# Redesigning a nanobody against a PRC-barrel protein

The target was a PRC-barrel domain-containing protein from Actinomycetes: METENYPTLIDLDDTTLTLANPLEDIRGEKVYDREGHEIGNVDGLLVDEQENRVRFLRIGSGGFLGLGKTKRLIPVDAITRREAGEVHIDRTKDNVAGSSPYDPELENAPEYYAGLYGYYGYMPFWAPGYAPRGRW

The starting binder was a nanobody: QGQLVESGGGLVQPGGSLRLSCADAGDTSNIFMMAWYRQAPGKERELVARIFINGIIEYADFVKGRFTISRDNAKSTLYLQMNSLKPEDTAMYYCARFTLLKGGRFKEYWGQGTRVTVSA

Modelled complex:
Amino acid sequence: METENYPTLIDLDDTTLTLANPLEDIRGEKVYDREGHEIGNVDGLLVDEQENRVRFLRIGSGGFLGLGKTKRLIPVDAITRREAGEVHIDRTKDNVAGSSPYDPELENAPEYYAGLYGYYGYMPFWAPGYAPRGRW
Amino acid sequence: QGQLVESGGGLVQPGGSLRLSCADAGDTSNIFMMAWYRQAPGKERELVARIFINGIIEYADFVKGRFTISRDNAKSTLYLQMNSLKPEDTAMYYCARFTLLKGGRFKEYWGQGTRVTVSA
């Protein structure tokens, strides 16, 4: 069976969209990898227009990853816990650094998003039988 | 195209073991994920275990360490080792392969299933 349904993702900074859960607005929070290393801050969020849910964190290039000005996306499925001002993920700094950089001008954006889910080992949120992991 | 054939089902007593196999004769390029699902009569099909192309494995909560999913890449075969079987595990077990297509879409391939019955 082939699916034709894939999402429109928009940058929360570029829209007046109201999130289904306002607590998902974690822009500015610090991100820590599974080993406790700080890997950057949430400098943006990609939001699913159909459900008004945050789907990806965009990590700023603040030097922690050694990647210059390039940005990385992390699926929210990787979040294992949140504390005041902190987001902890179940992947390592090296995993994030090795992911394909985010370019908002990508011609094949849905294929890029699906590839990130495969890289990190999560089901895409538009796939049949998707179930969110963890509470955040 | 995708031809998945499950085997290894049967009748066992509670506490017994079975090893399910899924031979994959199809084109295995662009695999996103492979999985075992099950469906008991009158119930919806549910995930048992899955393995992503990057090697990450996930199990349903009810597995509780009793089952182990694995893949032999040389033989293109997916396995499910099922130990400490319970009557609640009685179901048709299906092998699935999710293949990533251009544009972020998926092609799902399913086997016909193998029956597992756990009863005294």
């Amino acid at each position: 069976m082939e699916t034709e349904n894939y999402p429109t993702l928009i940058d929360l900074d570029d829209t007046t969209l109201t999130l289904a859960n306002p607590l998902e607005d974690i822009r500015g929070e610090k991100v820590y990898d599974r080993e406790g290393h700080e890997i950057g801050n949430v400098d943006g969020l990609l939001v699913d227009e159909q459900e008004n849910r945050v789907r990806f964190l965009r990590i700023g290039s603040g030097g922690f990853l050694g990647l210059g000005k390039t940005k990385r996306l992390i699926p929210v499925d990787a979040i294992t816990r949140r504390e005041a001002g902190e987001v902890h993920i179940d992947r390592t700094k090296d995993n994030v650094a090795g992911s394909s950089p985010y370019d908002p001008e990508l011609e094949n954006a849905p294929e890029y998003y699906a590839g990130l889910y495969g890289y990190y080992g999560y089901m895409p949120f538009w796939a049949p039988g998707y179930a969110p992991r963890g509470r955040w | 195209q995708g031809q998945l054939v499950e085997s290894g089902g049967g009748l066992v007593q509670p506490g017994g073991s079975l090893r399910l196999s899924c031979a994959d004769a199809g084109d295995t390029s662009n695999i996103f994920m492979m999985a075992w699902y099950r469906q008991a009569p009158g119930k919806e099909r549910e995930l048992v275990a899955r393995i992503f192309i990057n090697g990450i494995i996930e199990y349903a909560d009810f597995v509780k360490g009793r089952f182990t999913i694995s893949r032999d890449n040389a033989k293109s075969t997916l396995y499910l080792q099922m130990n400490s079987l319970k009557p609640e595990d009685t179901a048709m077990y299906y092998c699935a392969r999710f293949t990533l297509l251009k544009g972020g879409r998926f092609k799902e391939y399913w086997g016909q299933g193998t029956r597992v019955t756990v009863s005294a």

The site centred on a helical stretch of the target, from P110 to Y120, and the following loop, which offered the nonpolar side chains of M123, P124, W126 and P128. The binder's CDR1 and CDR2 loops met the junction of helix and loop, while its CDR3 reached W126 and the target's N-terminus. Residues are numbered sequentially along each chain, without an antibody numbering scheme.

Every structure and binding effect described here was computed, not measured. Each candidate made one replacement in the reference, the best design up to that point.

1. E to A at position 108, in CDR3, was predicted to leave the stability of the complex about the same. The glutamate had rested against target P128 and shared a backbone hydrogen bond with target M1. Alanine only grazed both, at no apparent net cost. The starting design remained the reference.

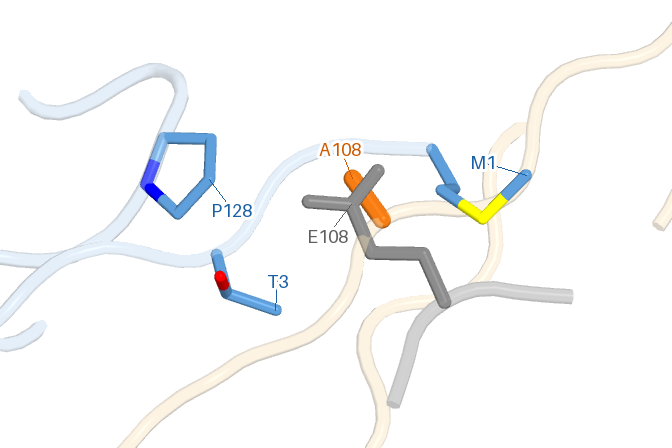
E to A at position 108, with the old side chain in gray, the new one in orange and target M1, T3 and P128 in blue. These views use one predicted model apiece and draw its polar contacts as dashes; the description keeps to bonds found in a majority of the models.

2. E to M at position 108 was predicted to stabilize the complex, and this candidate became the reference. Methionine kept the backbone bond to target M1 but gave up the packing against target P128. Since alanine had also removed the charge, the benefit may have required a long, uncharged side chain.

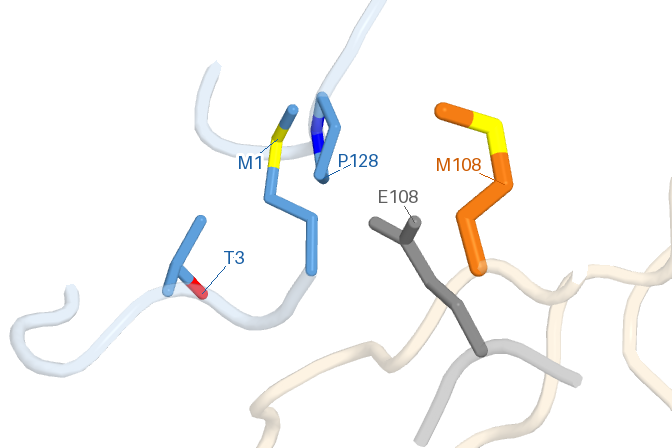
E to M at position 108, beside target M1, T3 and P128.

3. F to Y at position 32, in CDR1, was predicted to destabilize the complex and was dropped. Phenylalanine had nestled against target Y117, G118, M123 and P124. Tyrosine added hydrogen bonds to the backbone of target A114, G118 and Y122, but both it and binder F52 lost touch with target M123. Burying a hydroxyl may have cost more than the new bonds repaid.

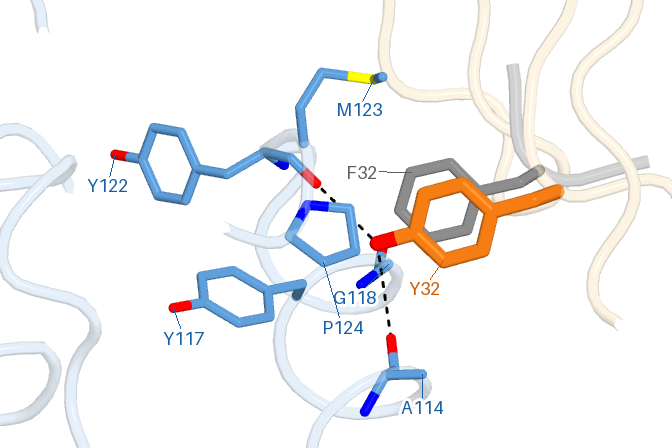
F to Y at position 32, among target A114, Y117, G118, Y122, M123 and P124.

4. N to S at position 54, in CDR2, made little predicted difference and was not kept. Like asparagine, serine lay against target Y119 and hydrogen-bonded to its backbone. It also bonded to the backbone of target G118, while binder I56 gained contact with target Y120. Either small polar residue seemed to suit this end of the helix.

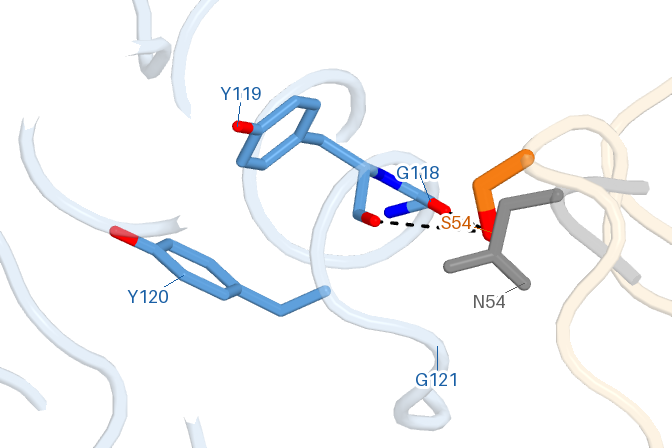
N to S at position 54, near target G118, Y119 and Y120.

5. With G to A at position 104, in CDR3, the prediction was a more stable complex, and the replacement was carried forward. The backbone hydrogen bond to target W126 survived, and alanine added packing against target P110. The methyl group may have filled a small gap or stiffened the loop. The gain came even though binder L101 and R105 lost their contacts with target E2, including a salt bridge.

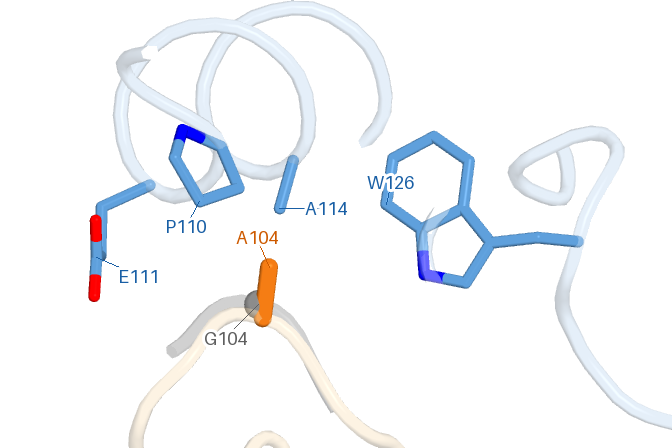
G to A at position 104, with target P110, E111, A114 and W126.

6. F to Q at position 52, in CDR2, was predicted to destabilize the complex severely, so the reference stood. The ring had spanned target G121, Y122 and M123, whereas glutamine reached only G121, hydrogen-bonding to its backbone. New contacts from binder R50, E58 and K107 did not compensate, which suggested that this patch needed a broad nonpolar partner.

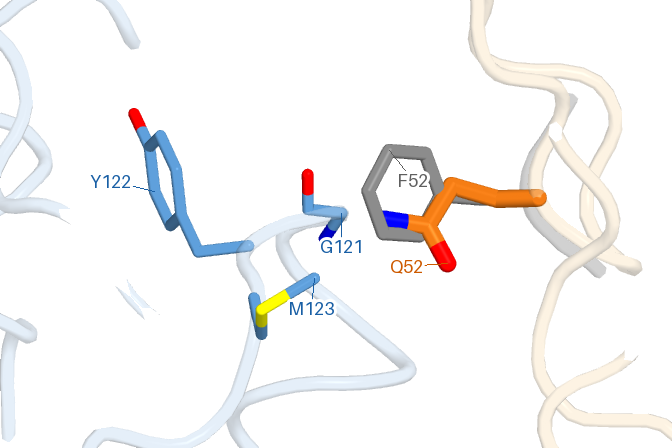
F to Q at position 52, facing target G121, Y122 and M123.

7. R to M at position 50, also in CDR2, left predicted stability essentially unchanged and was set aside. It removed a positive charge close to target R133 and added packing against target M123, while binder E58 formed a salt bridge with target R91. However, binder F52 and F98 lost their own contact with M123, so gains and losses may have cancelled.

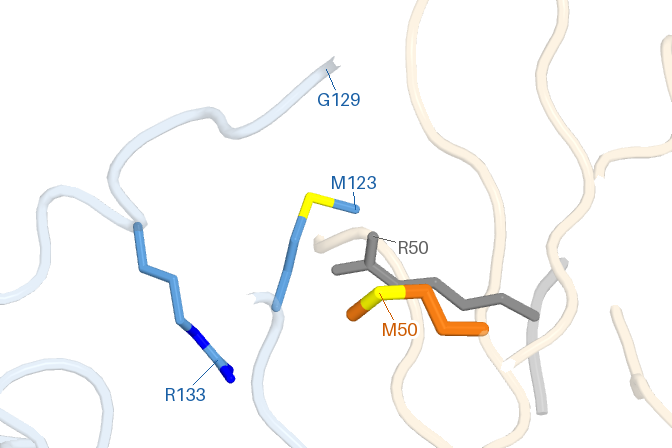
R to M at position 50, near target M123, G129 and R133.

8. F to V at position 32 was predicted to destabilize the complex greatly and was discarded. The phenylalanine had covered target Y117, G118 and P124. With valine, the binder could not be placed reliably, leaving no new contacts to interpret. A short, branched side chain plausibly could not fill the ring's space.

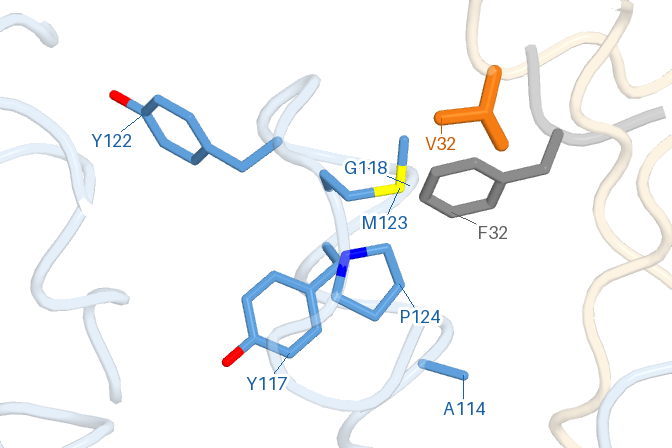
F to V at position 32, with target Y117, G118 and P124.

9. F to M at position 32 was also predicted to destabilize the complex, though less than valine, and was not adopted. Methionine held on to target Y117 and P124 but lost G118. Elsewhere, binder L100 and F106 gained contact with target A114, and binder F98 lost target P128. A flexible chain seemed an incomplete substitute for a flat ring.

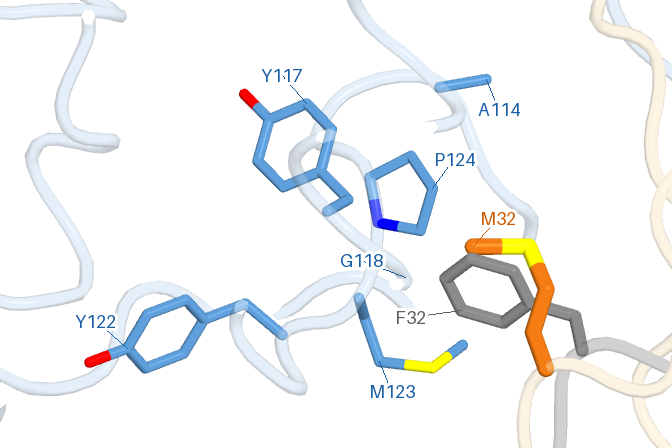
F to M at position 32, beside target Y117, G118 and P124.

10. F to Y at position 32, now in a reference carrying A104, was again predicted to destabilize the complex. Tyrosine hydrogen-bonded to the backbone of target G118 and Y122 but no longer lay against target Y117. In both backgrounds it had traded some packing for polar contacts, and phenylalanine stayed.

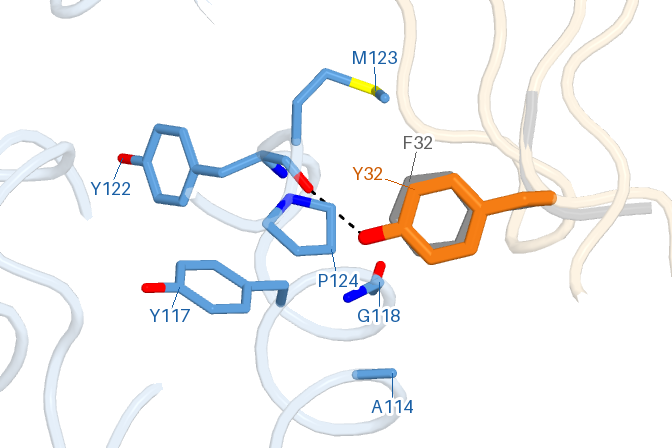
F to Y at position 32, near target Y117, G118, Y122 and P124.

11. R to K at position 105, in CDR3, was predicted to be roughly neutral, and the reference was retained. Arginine had only brushed target E4, while lysine settled against target T3 and E4. Both offered a positive charge to this acidic stretch, which may explain their similar showing.

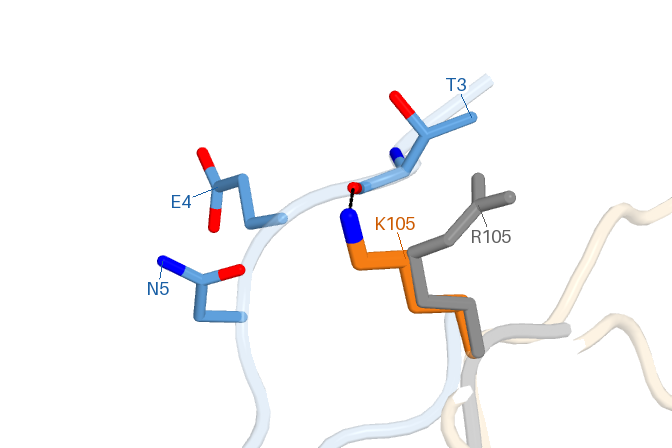
R to K at position 105, alongside target T3, E4 and N5.

12. I to V at position 53, in CDR2, hardly shifted the predicted stability and was not kept. Valine sat against target G118, which isoleucine had scarcely reached, but that contact apparently added little.

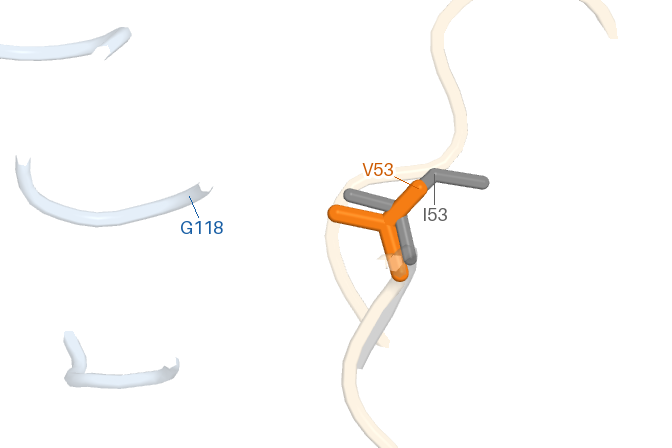
I to V at position 53, next to target G118.

13. I to H at position 53 was predicted neither to stabilize nor to destabilize the complex, so isoleucine remained. Histidine made no lasting contact with the target, although binder N54 gained a hydrogen bond to target G118 and binder I56 met target G121. Together with valine, this suggested that position 53 carried little of the interface.

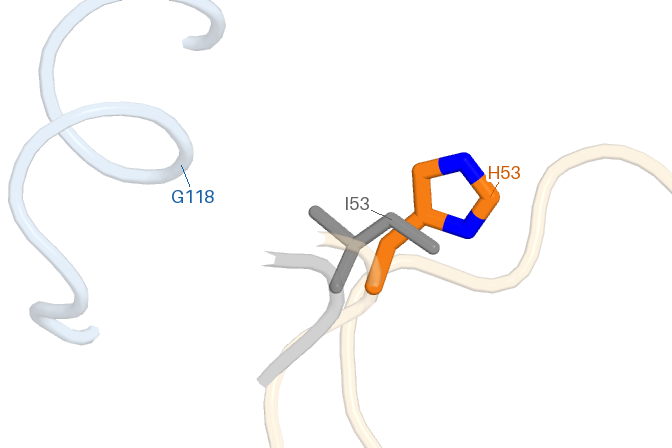
I to H at position 53, with target G118.

14. F to L at position 98, in CDR3, was predicted to stabilize the complex strongly, making this candidate the reference. Phenylalanine had touched target M123 and P128, and leucine kept only M123. Meanwhile, binder M108 picked up P128, and binder F106 gained contact with target A114. The smaller side chain may have given CDR3 room to settle more snugly against the target.

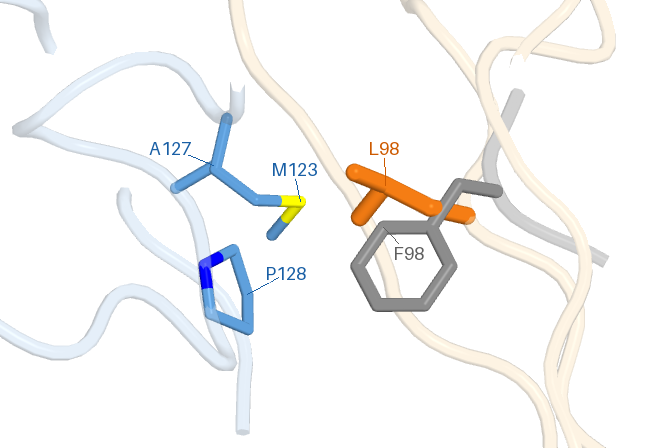
F to L at position 98, near target M123, A127 and P128.

15. L to M at position 100, in CDR3, brought no clear change in predicted stability and was left behind. Both side chains merely skimmed target A114, so exchanging one hydrophobic residue for another altered little.

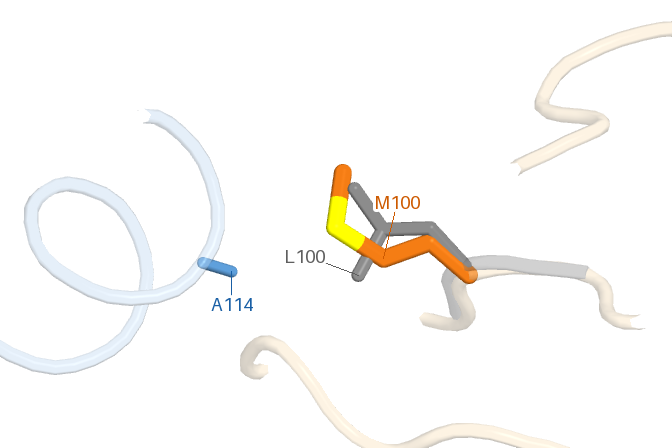
L to M at position 100, beside target A114.

16. After I to Q at position 56, in CDR2, the complex was predicted to be about as stable as before, and the reference held. Glutamine preserved the contact with target G121 and extended to target R91. Unlike position 52, this position appeared to tolerate a polar side chain.

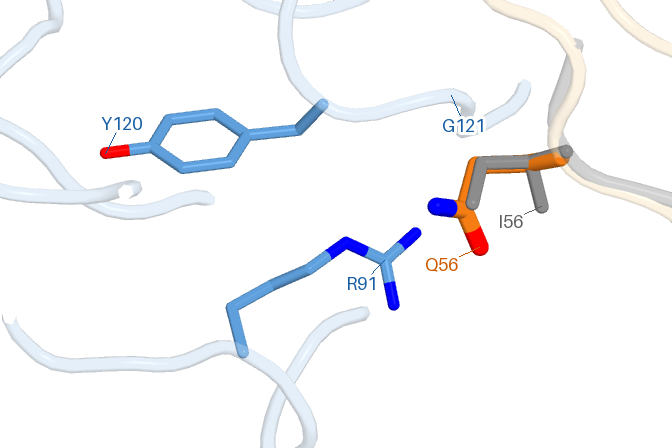
I to Q at position 56, with target R91, Y120 and G121.

17. G to V at position 103, in CDR3, had no appreciable predicted effect and was not carried forward. Glycine had made glancing contact with target Y6, P110 and E111, and valine did so only with E111. The added bulk seemed to find no surface to rest on.

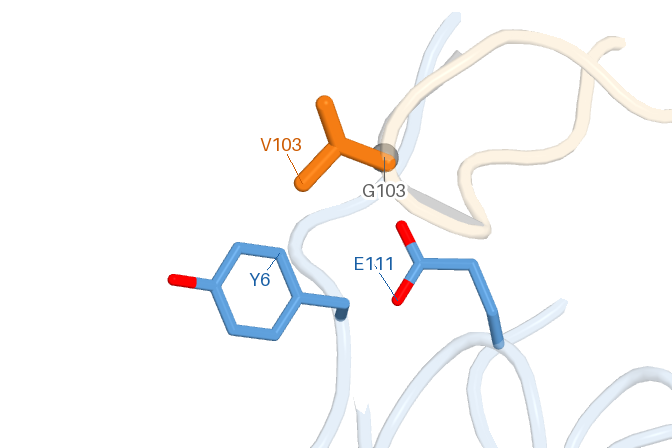
G to V at position 103, near target Y6 and E111.

The best design overall was candidate 14: QGQLVESGGGLVQPGGSLRLSCADAGDTSNIFMMAWYRQAPGKERELVARIFINGIIEYADFVKGRFTISRDNAKSTLYLQMNSLKPEDTAMYYCARLTLLKGARFKMYWGQGTRVTVSA

It combined E to M at position 108, G to A at position 104 and F to L at position 98. Together, these were predicted to stabilize the complex greatly relative to the start, and the interface was modelled with confidence.

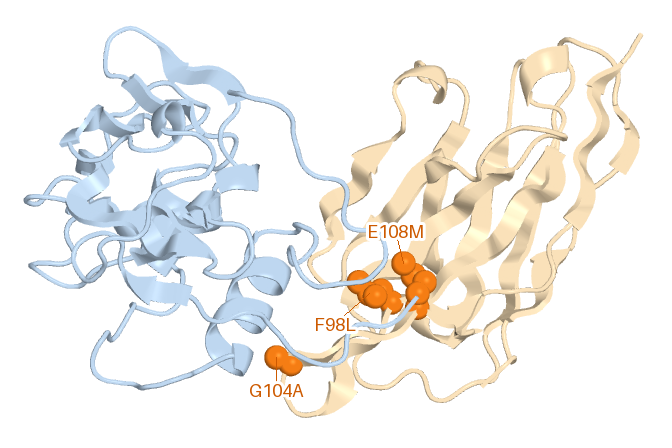
The final complex, with the target in pale blue, the binder in pale orange and the side chains that differ from the start as orange spheres.

Against this target, the predictions favored well-fitted nonpolar packing. The binder's F32 covered target Y117, G118 and P124, and its F52 covered target G121, Y122 and M123. In CDR3, they favored leucine at position 98 against target M123, alanine at 104 against target P110 and E111 with a backbone bond to W126, and methionine at 108 against target P128. A small polar residue at 54 suited the backbone of target Y119. Binder M33 and F106 also packed into the site, but neither was varied, so their preferences remained untested.

The predictions argued against shrinking the ring at 32, swapping it for a flexible chain or giving it a hydroxyl, and against trading the ring at 52 for glutamine, even where hydrogen bonds were gained. The replacements tried at binder positions 50, 53, 56, 100, 103 and 105 mattered little. Bulk was favored only where it seemed to fit, with phenylalanine preferred at 32 and 52 and the smaller leucine at 98.